Designing a minibinder against a Phytophthora Crinkler domain

The surface this binder covers is made mostly of loops, some acidic and some greasy, next to a patch of strand. It belongs to a Crinkler effector protein N-terminal domain-containing protein from Phytophthora. The binder has 91 residues and faces the target largely with its own strands. All structures and binding outcomes here come from a structure prediction model, not from measurement.

Target sequence: MVKLFCAIFGVAGSAFEVNIDGAESVAALKKAIKDQSDGLITDPWTKLQLFLAKKGDRWLPDDDTLDAVLQSGDDTSYVKMRASWKLNKPSLFGPNVSLGEDVIHVLVVQK

Starting binder: SIKVYGFVLSPNRFLIVIDDDGVKRPAIVSVPEEEIKKTLVAVRFVDEGRNYTLYVRYRKERPVAFILRDEKGNLYTAKAAPAEDARKVLQ

In silico complex, binder last:
């Protein structure tokens, strides 16, 4: 099981945790994100776009600067997570990837 | 135009002020005490016959932000403010 912190582009203050098995796909993560958003996400889970909230070796900090990032809607710096990828892929959340503290791992775009 | 303010009365009780072009409507909103351990909590409330959903963002059992959704689906956000600041908004 991995615990991932997710935030929604365009929604300041929208960080929440999601628990999922690392053997699952990004597609399964989309469904888990919607199911664990307590209704904040209203689009069908298949329409969600997920981005890895990492620049270089650093996760996006969950601090006062987060709201500006979320309001910008600028995803050009983040890797888009493809639906068929496994979450335990080394470039995502593999066993050797440090998840850190007080950070965001996944950015969610609703369309 | 709508602006929303949120003031922390306790870890699970909040004063939410909906400011509609200067007409301020205060509401007391609370969540069950056991919910403060989550990172995002939703609670529904009614104000002036309208249904709202309040999302409370927690960090380490402390409210840090509020997101209000109205019946039309509009979202309004506010940073959590200490209770003593409410007098500045309400008069």
């Amino acid at each position: 099981m991995v615990k991932l912190f997710c935030a929604i582009f365009g929604v300041a203050g929208s960080a929440f945790e999601v628990n999922i098995d690392g053997a699952e796909s990004v597609a399964a993560l989309k469904k888990a994100i919607k199911d664990q958003s307590d209704g904040l996400i209203t689009d069908p889970w298949t329409k969600l776009q997920l981005f890895l909230a990492k620049k270089g070796d650093r996760w996006l900090p969950d601090d006062d600067t987060l709201d500006a990032v979320l309001q910008s809607g600028d995803d050009t710096s983040y890797v888009k997570m493809r639906a068929s990828w496994k979450l335990n892929k080394p470039s995502l959340f593999g066993p050797n990837v440090s998840l850190g503290e007080d950070v965001i791992h996944v950015l969610v775009v609703q369309k | 135009s709508i602006k929303v303010y949120g003031f922390v009365l306790s870890p699970n009780r909040f004063l939410i002020v909906i400011d509609d072009d200067g007409v301020k409507r205060p509401a007391i909103v609370s969540v069950p005490e056991e919910e403060i351990k989550k990172t995002l909590v939703a609670v529904r409330f009614v104000d002036e016959g309208r249904n709202y959903t309040l999302y409370v963002r927690y960090r380490k059992e402390r409210p840090v932000a509020f997101i209000l959704r109205d019946e039309k689906g509009n979202l309004y956000t506010a940073k959590a403010a200490p209770a003593e600041d409410a007098r500045k908004v309400l008069q």

At the start, binder T39 and L40 rest on the target's strands, while I67, L75 and T77 cover its V11 to S14 loop. Binder A42, Y55 and R69 meet the target's D38 to L40 loop, and R57 and R59 pair with its D62. Each step makes one or more substitutions in the template, meaning the best design so far, and is compared with it.

Q: What does R69K, in the binder's sixth strand, do?

A: Predicted binding is greatly improved, and this variant becomes the template. R69 hydrogen-bonds to the backbone of target L40, whereas lysine reaches the backbone of G39. Elsewhere, binder R59 gains contacts with target D63 and a salt bridge to D64, while binder T39, A42 and Y55 each give up a contact. The benefit may come from the binder settling closer to that acidic loop.

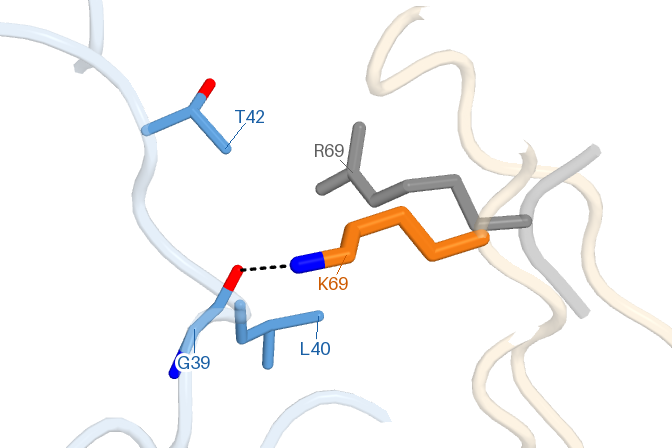
R69K near target G39, L40 and T42, with the old side chain gray, the new one orange and target residues blue. Dashes in these pictures mark polar contacts in a single prediction; the discussion ignores those that don't recur across predictions.

Q: How does Y55I, in the fifth strand, fare?

A: It is predicted to bind far worse. Y55 packs against target D38 and L40 and hydrogen-bonds to the backbone from D38 to L40. With isoleucine, the model cannot place the binder reliably. A short, branched side chain with no hydroxyl probably cannot serve this loop as tyrosine does.

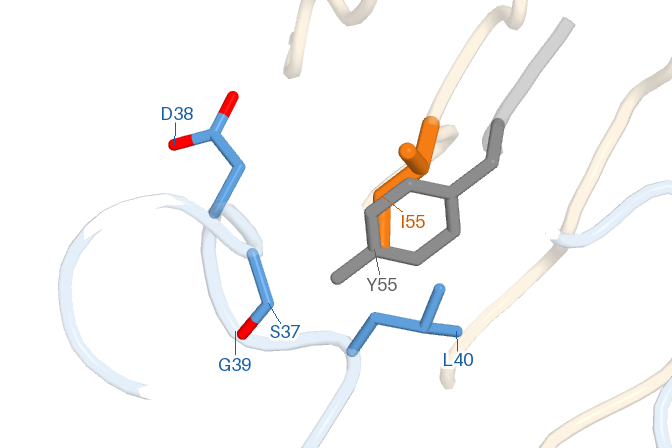
Y55I beside target S37, D38, G39 and L40.

Q: What about R59H, further along that strand?

A: The modelled interaction gets much weaker. R59 forms salt bridges with target D62 and D64 and hydrogen-bonds to the backbone of D62 and D63. Histidine only grazes target D102. Being shorter and mostly uncharged, it seems a poor partner for a run of aspartates.

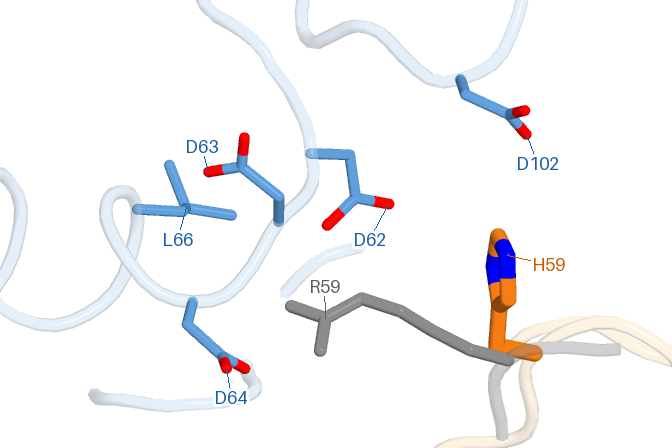
R59H with target D62, D63, D64, L66 and D102.

Q: What happens with R59F, K60R and L75Q together?

A: The variant is far inferior by the score, and its position on the target is uncertain. Phenylalanine cannot form R59's salt bridges, and glutamine puts a polar group where L75 lies against target V11 and L40. K60R keeps the charge of a loop residue that pairs with target D102, so it looks mildest, though the effects cannot be separated.

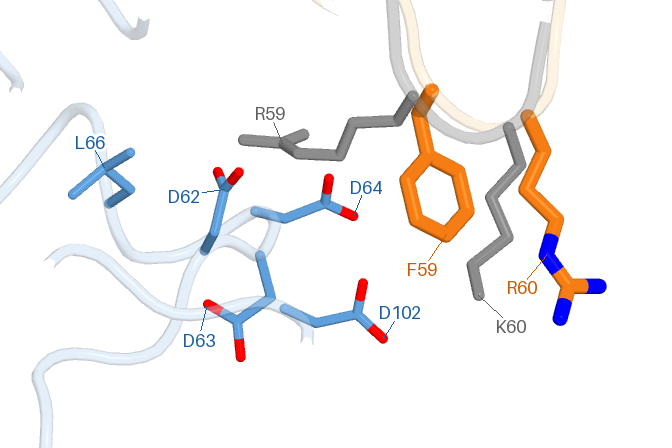
R59F and K60R, overlaid on the template's pose, near target D62 to D64, L66 and D102.

Q: How do R59K, I67A and L75F work as a set?

A: They are expected to reduce affinity sharply, and no dependable binding arrangement emerges. Lysine keeps R59's charge but offers fewer hydrogen-bond donors. Alanine removes most of the side chain with which I67 covers target V11, G13, S14 and L40, and phenylalanine adds bulk next door. Any of these could contribute.

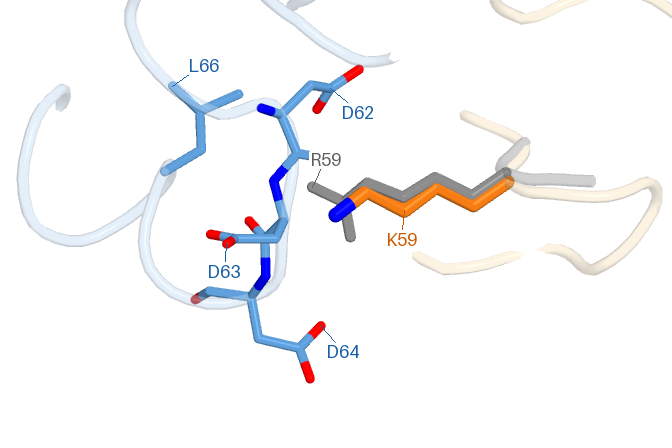
R59K, overlaid on the template's pose, near target D62 to D64 and L66.

Q: What is the effect of Y55P?

A: Predicted binding is greatly reduced, with no settled placement for the binder. Proline lacks the ring and hydroxyl that tyrosine presents to the target's D38 to L40 loop. It also has no backbone NH, so it may disturb the binder's strand.

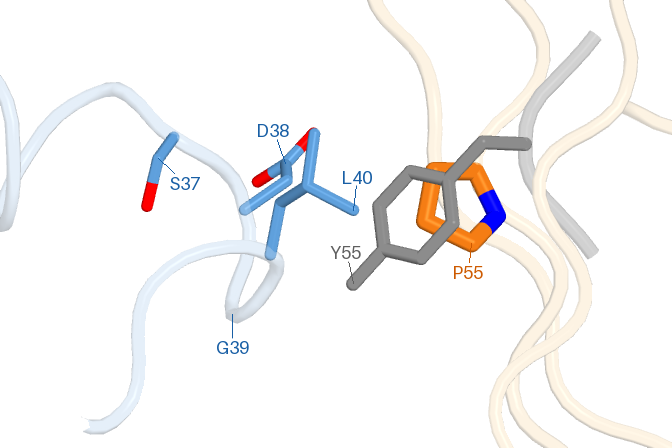
Y55P next to target S37 to L40.

Q: What comes of E35L, T39I and A81S, all in binder loops?

A: The modelled interaction gets stronger, and the template now carries these substitutions along with R69K. T39 packs only on target F5, while isoleucine also reaches A15 and F16, as binder L40 loses its packing on F16. Positions 35 and 81 make no lasting target contact before or after. A greasier side chain against phenylalanines is a plausible explanation, but T39I is not tested alone.

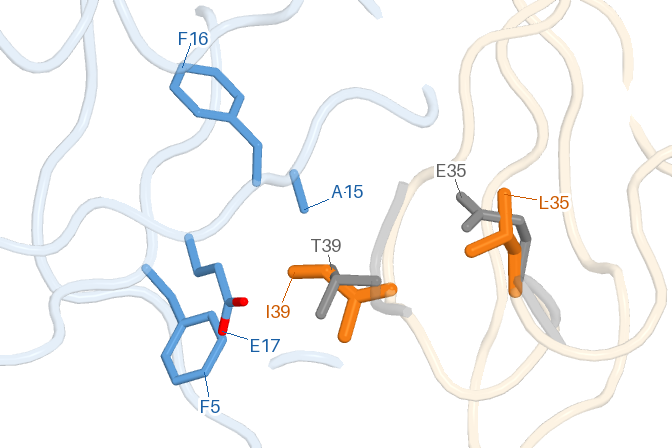
T39I and E35L, shown with target F5, A15, F16 and E17.

Q: How does the binder respond to Y55F, K60Q and L75M?

A: It is predicted to bind worse. F55 still packs along the target's D38 to L40 loop but loses the hydrogen bond to D38's backbone. Q60 gives up the salt bridge to target D102, and M75 keeps V11 but lets go of L40. Binder K69 gains hydrogen bonds to target T42 and the L40 backbone, apparently too little to offset the losses.

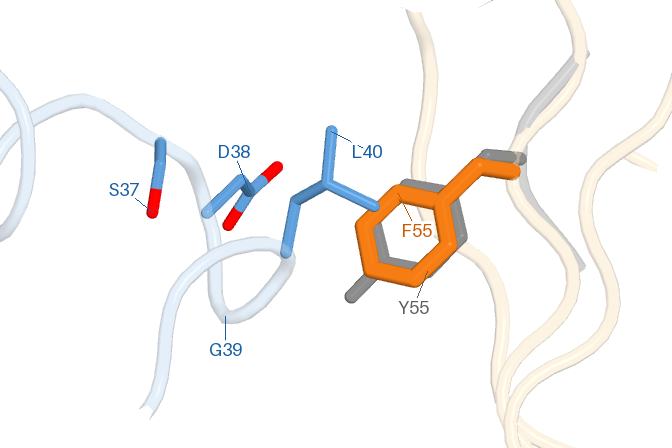
Y55F alongside target S37 to L40.

Q: Where do R57E, K69W and T77S lead?

A: Predicted binding falls steeply, and the model finds no convincing way to dock the binder. R57E puts a negative charge where arginine pairs with target D62, which should be repulsive. K69W replaces the lysine bonded to target G39's backbone with a bulky ring, and T77S trims a side chain resting on A12. Their individual shares are unknown.

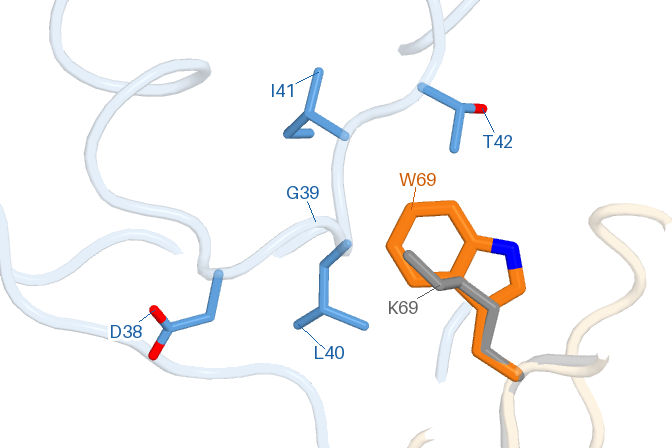
K69W, overlaid on the template's pose, near target D38, G39, L40, I41 and T42.

Q: What does I67T, in the sixth strand, do alone?

A: It is expected to reduce affinity greatly, leaving the binder's placement in doubt. I67 bridges two target loops, touching V11, G13 and S14 in one and L40 in the other. Threonine is similarly branched but smaller and polar, which suggests this spot needs isoleucine's hydrophobic bulk.

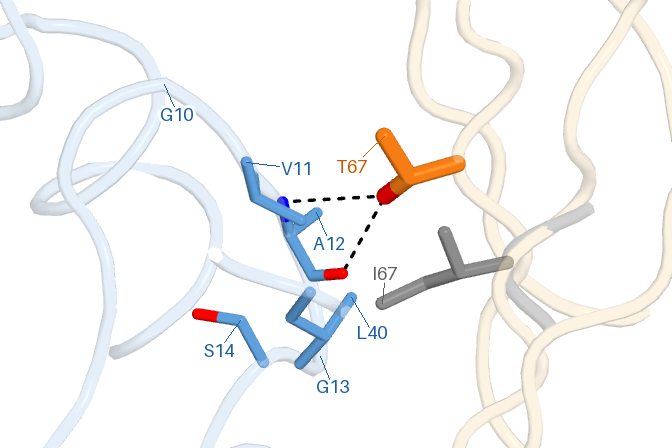
I67T among target G10 to S14 and L40.

Q: How does R59H behave in the current template?

A: Again, it is far inferior by the score. Histidine holds no stable target contact, so arginine's network with D62, D63 and D64 is gone. Binder Y55 gains a hydrogen bond to target L40's backbone, while I67 slips off G13. The repeat supports a need for arginine's reach and charge.

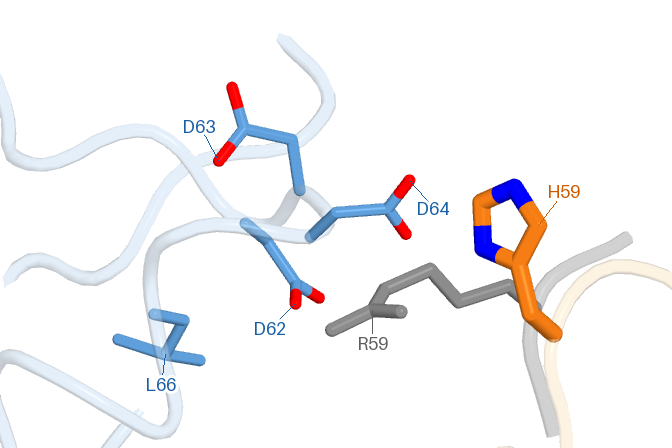
R59H facing target D62 to D64 and L66.

Q: And R57Q, R59H and K60N in combination?

A: The modelled interaction gets far weaker, and the predicted arrangement is unreliable. These substitutions remove the positive charges that pair with target D62, D64 and D102. Since R59H alone is already costly, this step says little about the other two.

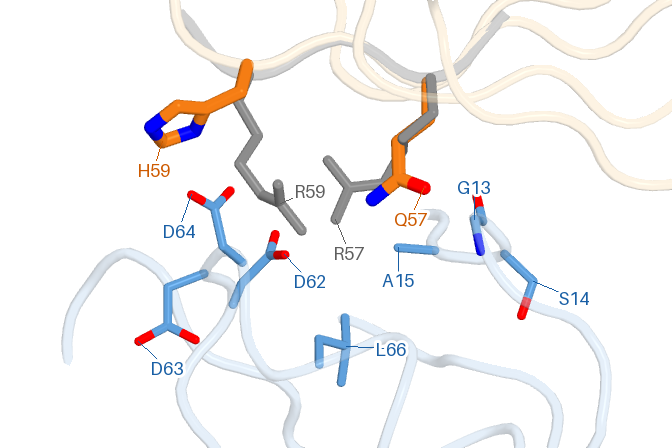
R59H and R57Q, overlaid on the template's pose, near target G13 to A15, D62 to D64 and L66.

Q: What follows from I39L, L40M and R57M?

A: This variant is predicted to bind much worse, with no clear position on the target. I39L reshapes the side chain on target F5, A15 and F16, and binder L40 has only glancing contacts to lose. Methionine at 57 cannot keep the salt bridge to target D62. That lost charge is a reasonable suspect, though it is not isolated here.

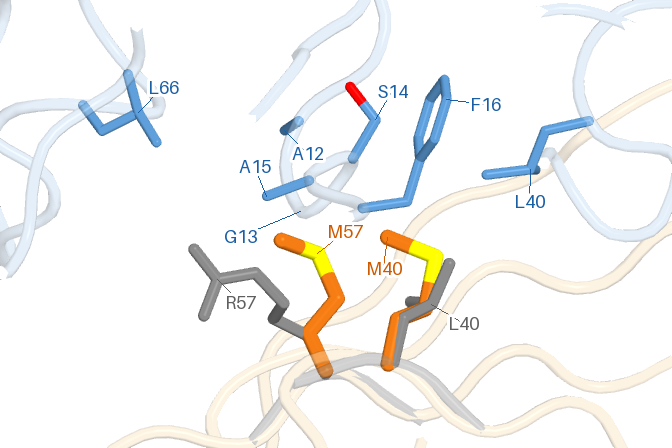
Binder L40M and R57M, overlaid on the template's pose, near target A12 to F16, L40 and L66.

Q: What does L75R, in the seventh strand, bring?

A: Predicted binding is heavily reduced. Leucine packs on target V11 and L40, and arginine trades that for a hydrogen bond to L40's backbone. The new bond probably cannot repay the loss of hydrophobic contact.

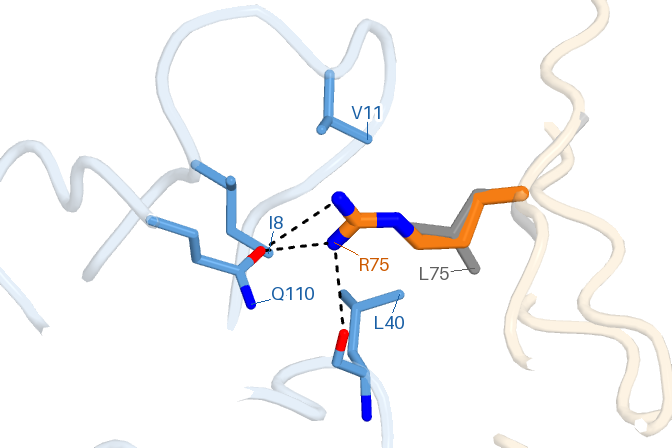
L75R with target I8, V11, L40 and Q110.

Q: How do Y55W, R59K and I67P turn out?

A: They are far inferior by the score, and the model cannot settle on a complex. Tryptophan changes the shape and bonding of the ring at target D38, and lysine may not reproduce R59's hydrogen bonds to the acidic loop. Proline removes I67's packing side chain and could distort its strand. None can be singled out.

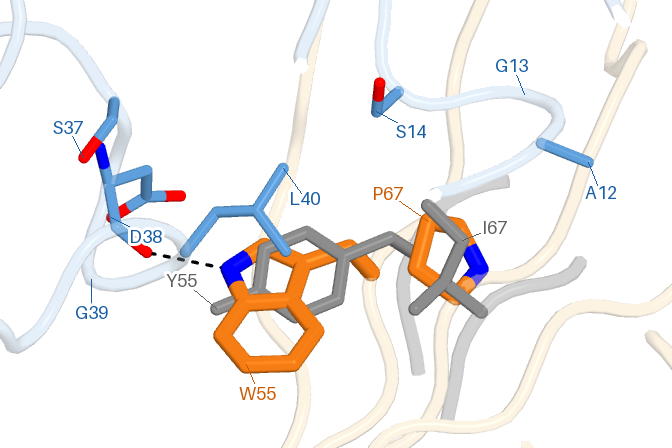
Y55W and I67P near target A12 to S14 and S37 to L40.

Q: What is the result of R57F, in the fifth strand?

A: The modelled interaction gets much weaker, and the binder has no trustworthy placement. R57 both lies against target A15 and forms a salt bridge with D62. Phenylalanine can offer packing but no charge. Every replacement tried here removes the positive charge, consistent with that pairing mattering.

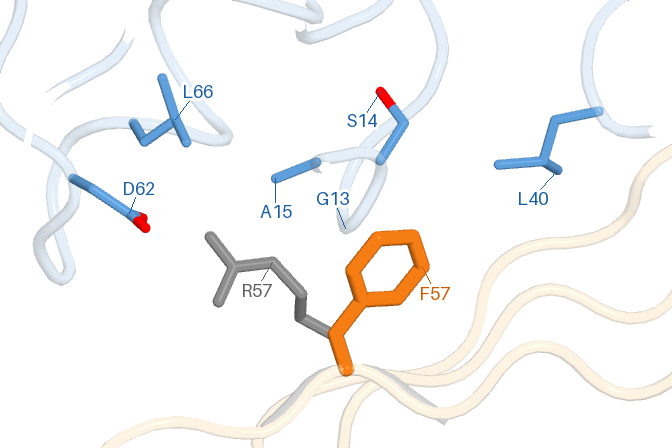
R57F, overlaid on the template's pose, near target G13 to A15, L40, D62 and L66.

The best design overall carries R69K, E35L, T39I and A81S. It is predicted to bind far better than the starting binder, with a confidently modelled interface.

Final binder: SIKVYGFVLSPNRFLIVIDDDGVKRPAIVSVPEELIKKILVAVRFVDEGRNYTLYVRYRKERPVAFILKDEKGNLYTAKASPAEDARKVLQ

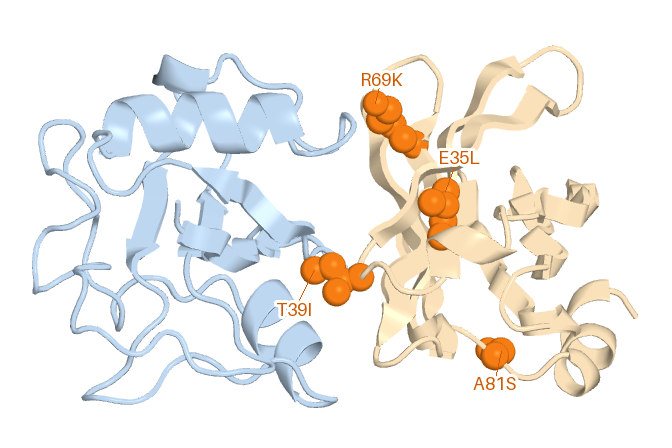
The final complex, with the target pale blue, the binder pale orange and side chains that differ from the start as orange spheres.

The predictions favor a binder that brings positive charge to the target's acidic loop and hydrophobic side chains to its greasy spots. Arginines at binder positions 57 and 59 serve target D62 to D64. K60 pairs with target D102, though it is never changed alone. At the target's D38 to L40 loop, the model prefers tyrosine at binder position 55, offering both a ring and a hydroxyl, and lysine over arginine at 69.

Over target V11 and L40, the predictions favor the aliphatic binder residues I67 and L75, with T77 nearby on A12. Isoleucine at binder position 39 appears to suit target F5, A15 and F16, although that evidence comes from a combined step. The changes to avoid, by these predictions, are neutralizing either arginine, removing the ring at 55, making 67 or 75 polar, and putting proline into the contacting strands.